Scientist: How does a nanobody grip a surface that mixes charged side chains, hydrophobic patches and exposed backbone? Burying the greasy parts is generally favorable, but polar groups need partners to replace the water they lose. That is the problem at this site on a DUF4143 domain-containing protein from Hyphomicrobiales.

The target sequence is: MSPEAIVAFFHARRFPLTDEKILQARIAECLVKEEIEHEREVRLAPGDIVDFMISGVAVEVKIKGAKRRIYDQCARYCQHDGIKALVLATAVPMGFPPEIHGKPCYVASLGRGWL

The starting nanobody is: QVQLQESGGGLVQPGGSLRLSCAASGFEFKNAVMSWVRQAPGEGREWVSGISPSGTFTDYADSVKGRFTIARDNVKNTLYLLMDSLKSDDTAVYYCAKEEVVHRGTAVPPKISWGQGTQVTVSS

Backbone model:
């Protein structure tokens, strides 16, 4: 499953944005329903736990937080040889470089594209 | 130039059915996430349904689940909304919407393009 298909998975649907644990549970339910192989809470290294791993793509979910802290966390994940690419699924309005540490980077918008 | 033209609206009785169409041009339709959004008189816009580029992933608002079906034809560049068991609460202008094509380094939120809308009126 490509990073582009993972972003399309998020963009074709709406999720509740009230609580990150609820959101992560809903994402997992949708992945199971679509029969998409995934792993949850994957340890890349001590202290580096990514929310989902799908076909070697790290997927991090953020509904709020400082842009710099989100970027720094994603950059740490991109240092690990265990990932092919990164998708940030977020409601935080931010940009992202096309790659970090040689890893392609993508952003999936959560629940706010309809104005 | 993105162009979206909705059609197929009209007046229908409760329990009736309609099929909406959206003719798309000016972009790579097969690469876009597409959706239907509606607006009832005096209300804000309500997302109705979305569909991934290949059609593999679909979702629906709870208010329409089990009654409406979203579909796309990537050969004809056309988006559809099949509406069954229509209720008076479904009365609205229905808009076709195109999300920006996803690529690396895309900013949040993505740009949205809208059609002109088609009126659906459910009345006895």
């Amino acid at each position: 499953m490509s990073p582009e298909a993972i972003v399309a998975f998020f963009h074709a649907r709406r999720f509740p944005l009230t609580d990150e644990k609820i959101l992560q549970a809903r994402i997992a339910e949708c992945l199971v329903k679509e029969e998409i192989e995934h792993e949850r809470e994957v340890r890349l290294a001590p202290g580096d736990i990514v929310d989902f791993m799908i076909s070697g793509v790290a997927v991090e979910v953020k509904i709020k937080g400082a842009k710099r802290r989100i970027y720094d966390q994603c950059a740490r994940y991109c240092q690990h040889d265990g990932i092919k690419a990164l998708v940030l699924a977020t409601a935080v309005p931010m940009g992202f470089p096309p790659e970090i540490h040689g890893k392609p980077c993508y952003v999936a918008s959560l629940g706010r594209g309809w104005l | 130039q993105v162009q979206l033209q909705e059609s197929g609206g009209g007046l229908v009785q409760p329990g009736g059915s309609l099929r909406l169409s959206c003719a798309a041009s000016g972009f790579e339709f097969k690469n876009a996430v597409m959706s239907w959004v509606r607006q009832a008189p005096g209300e804000g816009r309500e997302w109705v349904s979305g569909i991934s580029p290949s059609g593999t992933f679909t979702d629906y608002a709870d208010s329409v689940k089990g009654r409406f079906t979203i579909a796309r034809d990537n050969v004809k560049n056309t988006l559809y909304l099949l509406m069954d068991s229509l209720k008076s609460d479904d009365t609205a202008v229905y808009y076709c919407a195109k999300e920006e094509v996803v690529h690396r380094g895309t900013a949040v939120p993505p740009k949205i393009s809208w059609g002109q809308g088609t009126q659906v009126t459910v009345s006895s």

Colleague: All structures and binding effects here are computed estimates, untested by experiment. Numbering runs sequentially along each chain, without an antibody scheme. Each variant is built on and compared with the parent, the best design so far.

Scientist: If we make D59Y in the binder's CDR2, do we lose affinity?

Colleague: Yes, predicted affinity falls sharply. D59 rests against target R13 and hydrogen-bonds to the backbone of target R14. The tyrosine variant has no reliable placement, so I can only infer that a bulky neutral ring is a poor replacement for a small acid beside these arginines. D59 stays.

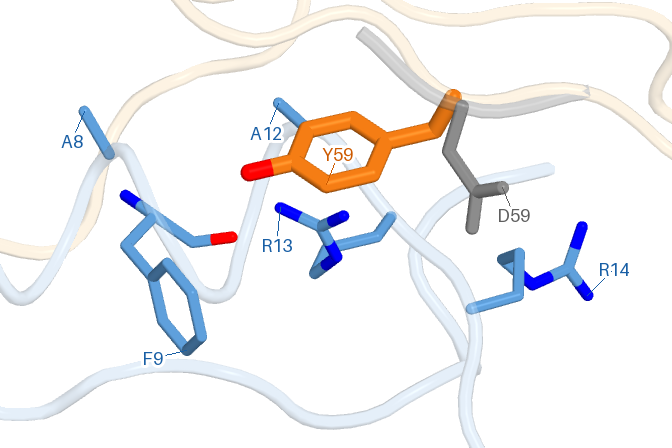
D59Y laid onto the parent's pose, with the old side chain gray, the new one orange and target A8, F9, A12, R13 and R14 blue. Dashes in these pictures mark polar contacts in a single prediction; the text follows the consensus of the predictions, so the two can differ.

Scientist: In which direction does T58S, next door, push binding?

Colleague: Upward, by prediction, and this becomes the parent. T58 grazes target A12 and R13, while serine grazes target R13 and E34. Binder D59 trades its hydrogen bond to target R14 for a salt bridge with R13, so removing a methyl may help by letting the neighbor reposition.

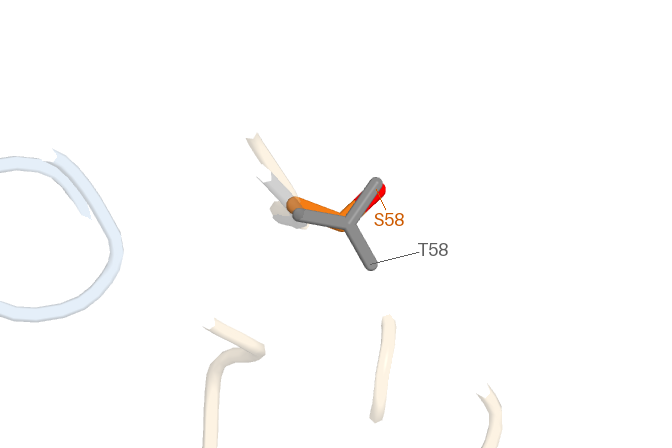
T58S, with no target residue near enough to be drawn.

Scientist: Does V102I+T106I, in CDR3, make this a weaker binder?

Colleague: No, a stronger one in the model, and both substitutions carry forward. Position 102 gives up target V7 and just brushes target V107, while I106 skims target M94, G95, F96 and V107. Firmer contacts appear elsewhere: binder F57, V101 and H103 meet target A8, H11 and V7, respectively. The loop may settle better, but neither substitution can be credited alone.

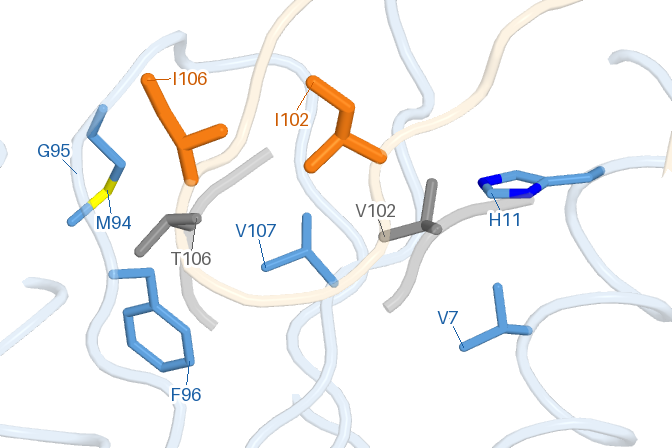
V102I+T106I with target V7, H11, M94, G95, F96 and V107.

Scientist: Hypothetically, would H103V, also in CDR3, make binding worse or better?

Colleague: Worse, as predicted here, so the parent stands. H103 lies against target V7 and Y106, and its backbone hydrogen-bonds to that of target V107. Valine only grazes Y106, and binder R104 and V108 lose hydrogen bonds too. Changing a side chain can apparently disturb backbone pairing along the loop.

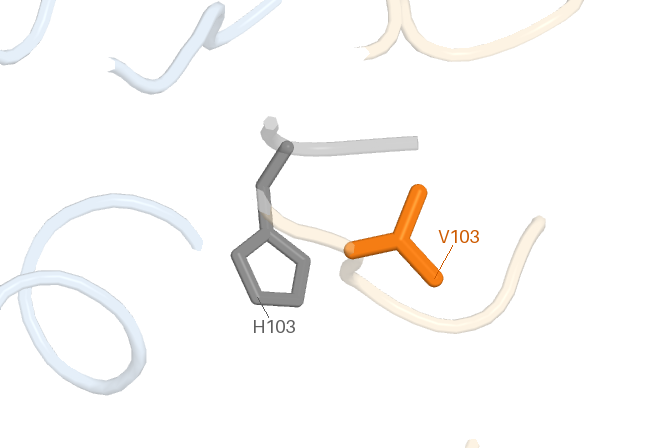
H103V, with the old binder laid onto the new pose and no target residue close enough to draw.

Scientist: Is binding diminished in the D59Q variant?

Colleague: Yes, predicted binding is greatly diminished, and no dependable pose emerges. Glutamine can hydrogen-bond but lacks the charge for D59's salt bridge with target R13. Together with the tyrosine result, this suggests that aspartate's charge, short reach or both matter. The parent keeps it.

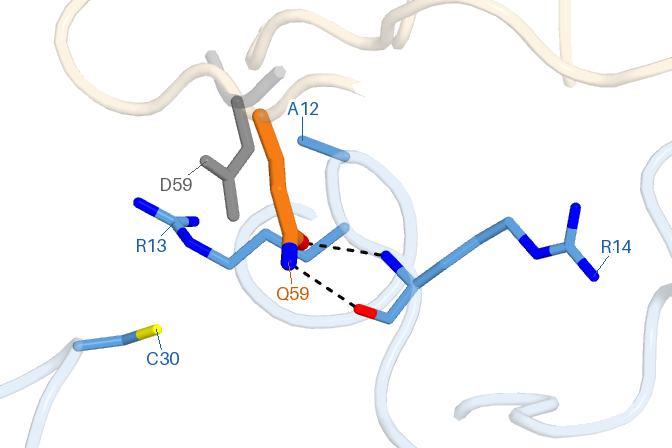
D59Q with target A12, R13, R14 and C30.

Scientist: If we make H103V+A107S in CDR3, do we lose affinity?

Colleague: Yes, computed affinity falls, and the pair is dropped. V103 holds no steady contact. Binder A107 has a backbone hydrogen bond with target M94 and leans on target V107, whereas serine merely rests against M94. Again the loop loses backbone bonds, which may account for the decline.

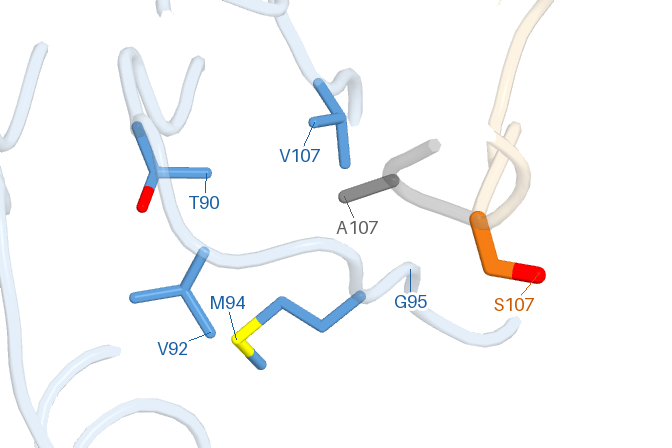
A107S with target T90, V92, M94, G95 and V107.

Scientist: In which direction does S52M+G105W, spanning CDR2 and CDR3, push binding?

Colleague: Steeply downward in the prediction, so neither is kept. M52 retains serine's contact with target A8 and adds F9. W105 retains glycine's backbone bond to target F96 and spreads over F96, P97, P98 and C105. However, binder F57 loses target M1, A8 and I36. The added bulk may win local contact at the expense of an existing anchor.

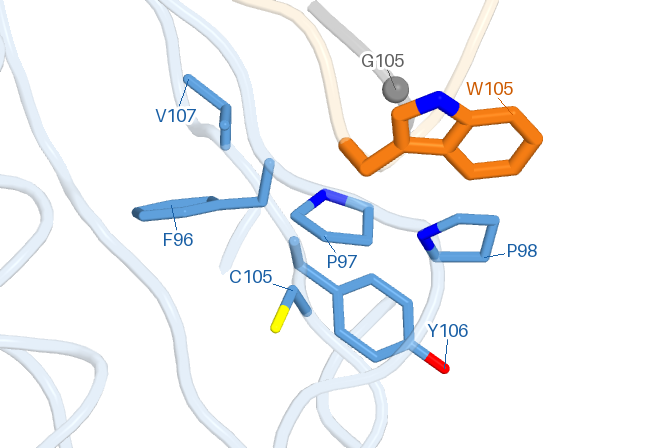
G105W with target F96, P97, P98, C105, Y106 and V107.

Scientist: Does S35N+S52G, in CDR1 and CDR2, make this a weaker binder?

Colleague: Yes, much weaker by prediction, and both serines stay. Position 35 contacts target W114 either way, but G52 loses target A8 and only brushes A12. Binder V33 and P53 gain contacts, while F57, V101 and H103 let go of target A8, H11 and V7. That suggests a less favorable seating on the target helix.

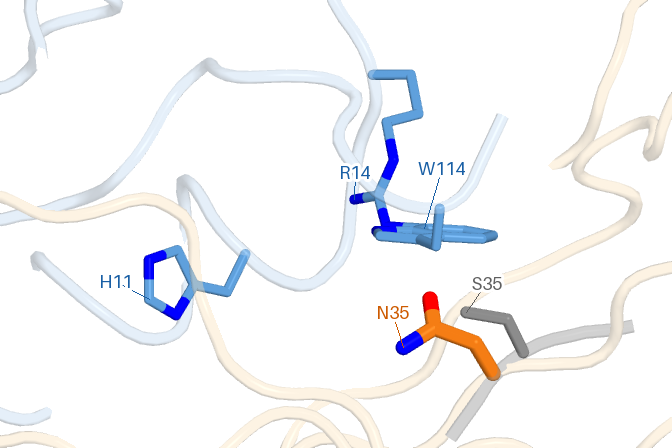
S35N with target H11, R14 and W114.

Scientist: Would F57I+S58N, both in CDR2, make binding worse or better?

Colleague: Far worse, the model predicts, so the parent is unchanged. F57 reaches target M1, A8, F9, E34 and I36, while S58 makes only glancing contacts. Isoleucine may not cover that patch as a broad ring does, but the variant's pose is uncertain and asparagine could share the blame.

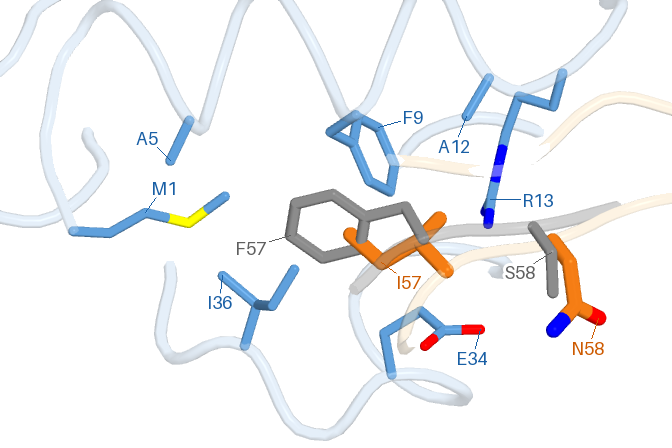
F57I+S58N with target M1, A5, F9, A12, R13, E34 and I36.

Scientist: Is binding diminished in the H103V+I106V variant?

Colleague: Yes, modeled binding is diminished, and the pair is set aside. V106 gains a backbone hydrogen bond with target F96, which I106 only skims. But V103 has no lasting contact, and binder R104 loses its bond to the backbone of target C105. The gains along the loop apparently fail to repay the losses.

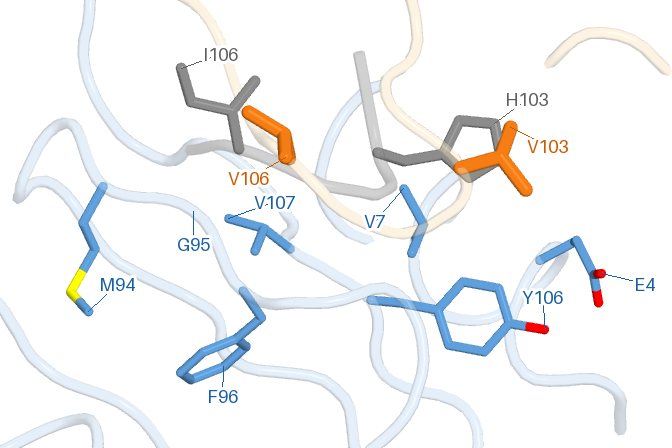
H103V+I106V with target E4, V7, M94, G95, F96, Y106 and V107.

Scientist: If we make H103V+A107Y, do we lose affinity?

Colleague: No, we gain predicted affinity, and this is the new parent. Y107 lies against target P93 and M94, replacing alanine's backbone bond to M94 and contact with target V107. This time V103 keeps both the contact with target V7 and the backbone pairing with target V107. Since H103V alone fares worse, tyrosine makes the difference in this background. Aromatic rings pack well against proline and methionine, which may hold the loop in register.

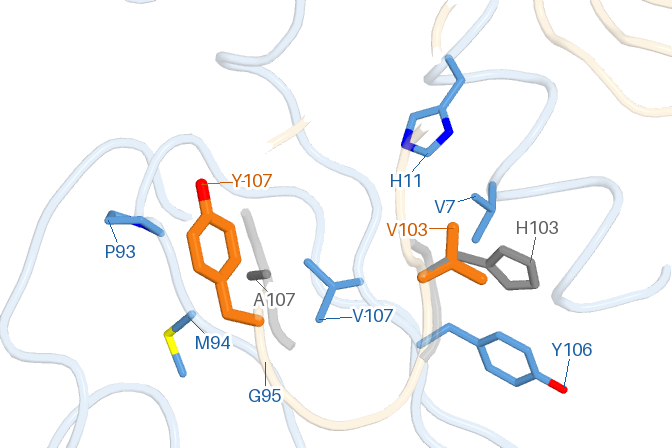
H103V+A107Y with target V7, H11, P93, M94, G95, Y106 and V107.

Scientist: In which direction does V101I+Y107S, within CDR3, push binding?

Colleague: Far downward, as computed, so the parent stays. I101 loses valine's hold on target H11, and S107 loses the ring's hold on target P93 and M94. Binder V103 also comes unpaired from target V107. A new salt bridge from binder R104 to target E99 seemingly cannot compensate.

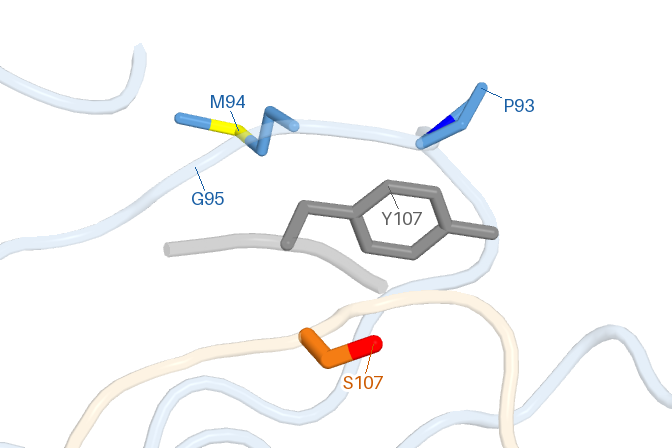
Y107S with target P93, M94 and G95.

Scientist: Does G50I+Y107V, in CDR2 and CDR3, weaken the binder?

Colleague: Yes, it is predicted to be far weaker, with no trustworthy pose, and is discarded. G50 sits just within reach of target A12, so isoleucine might crowd that spot, while valine offers target P93 and M94 less surface than tyrosine. Either could be responsible.

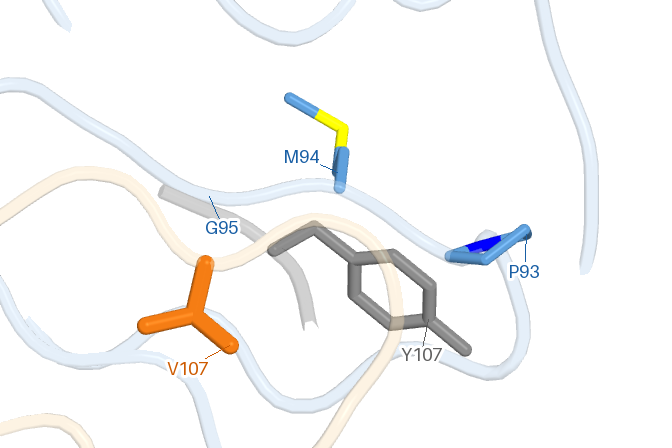
Y107V with target P93, M94 and G95.

Scientist: Hypothetically, would V103Y+I112Y, both in CDR3, make binding worse or better?

Colleague: Much worse in the prediction, and neither carries forward. In the parent, V103 sits against target V7 and pairs with target V107, while I112 hardly reaches target G113. The rings may be too large, but the variant cannot be placed reliably, so its contacts offer no explanation.

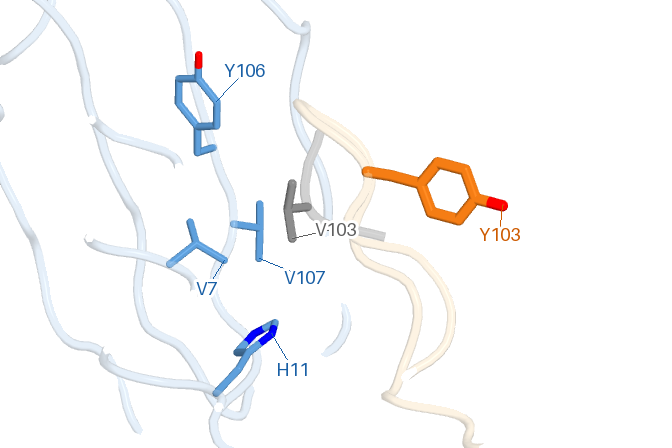
V103Y with target V7, H11, Y106 and V107.

Scientist: Is binding diminished with S58T+P110N, in CDR2 and CDR3?

Colleague: Yes, expected binding is greatly diminished, so the parent stands. T58 loses the backbone hydrogen bond that S58 now makes to target R13. N110 keeps proline's contact with target R112 and adds hydrogen bonds to target S109 and G111, yet binder V103 loses target V7 and V107. Removing proline may loosen the loop, though threonine is also the less favored residue in the earlier comparison at 58.

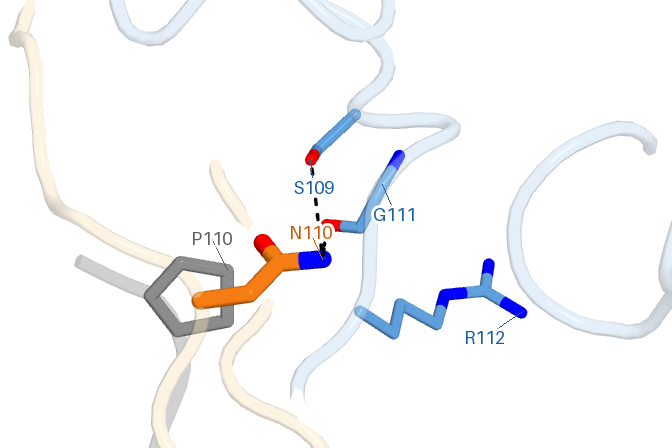
P110N with target S109, G111 and R112.

Scientist: If we make V101I+I106T in CDR3, do we lose affinity?

Colleague: Yes, predicted affinity falls a long way, and neither is kept. T106 forms a backbone hydrogen bond with target F96, which I106 only brushes, but I101 makes fainter contact with target H11 than valine does. Both variants containing V101I lose grip there, hinting that valine fits better, although neither isolates it.

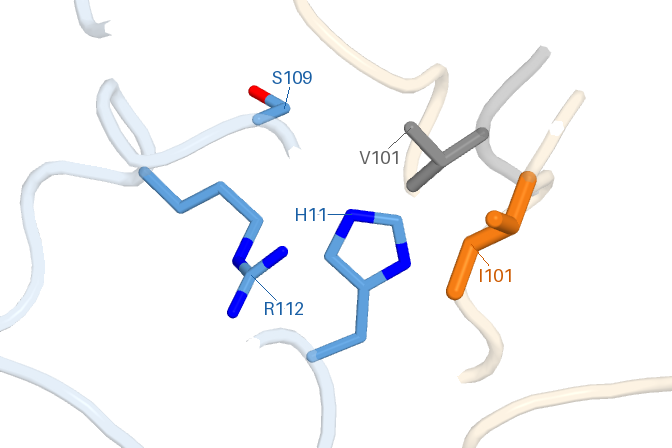
V101I with target H11, S109 and R112.

Scientist: Which design comes out best overall?

Colleague: The one carrying T58S+V102I+H103V+T106I+A107Y. It is predicted to bind far better than the starting nanobody, and its interface is modeled with confidence.

Its sequence is: QVQLQESGGGLVQPGGSLRLSCAASGFEFKNAVMSWVRQAPGEGREWVSGISPSGTFSDYADSVKGRFTIARDNVKNTLYLLMDSLKSDDTAVYYCAKEEVIVRGIYVPPKISWGQGTQVTVSS

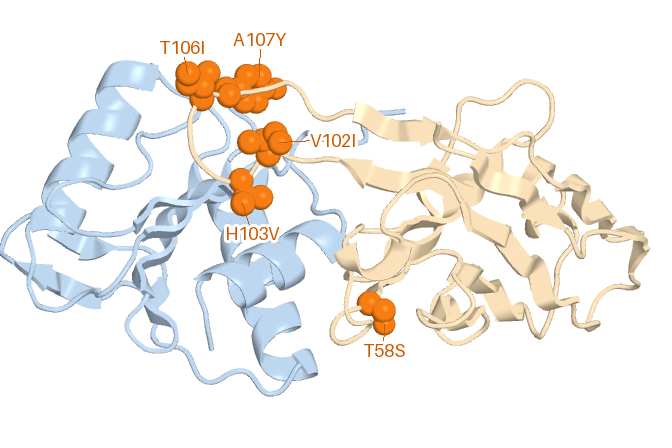
The whole final complex, with the target pale blue, the binder pale orange and side chains that differ from the start as orange spheres.

Scientist: So what does this target want from a binder?

Colleague: In CDR2, the predictions favor a short acid at 59 against target R13, a small serine at 58, and probably a broad aromatic at 57 over target M1, F9 and I36. The preferences at 58 and 59 are clearest because they rest on single substitutions.

In CDR3, they favor a loop that bonds to the backbone of target F96, C105 and V107 through binder G105, R104 and V103. Valine at 103 is favored only alongside tyrosine at 107, which covers target P93 and M94. Binder V101 against target H11 and P110 against target R112 look worth keeping, though that evidence comes from paired substitutions. Binder E99 adds salt bridges to target R14 and R112, but no variant tests it.

The predictions argue against neutralizing binder position 59 or shrinking the ring at 107 and, less certainly, against adding bulk at 50, 52, 103, 105 or 112. Above all, they disfavor gaining a local contact at the cost of F57's packing or CDR3's backbone pairing.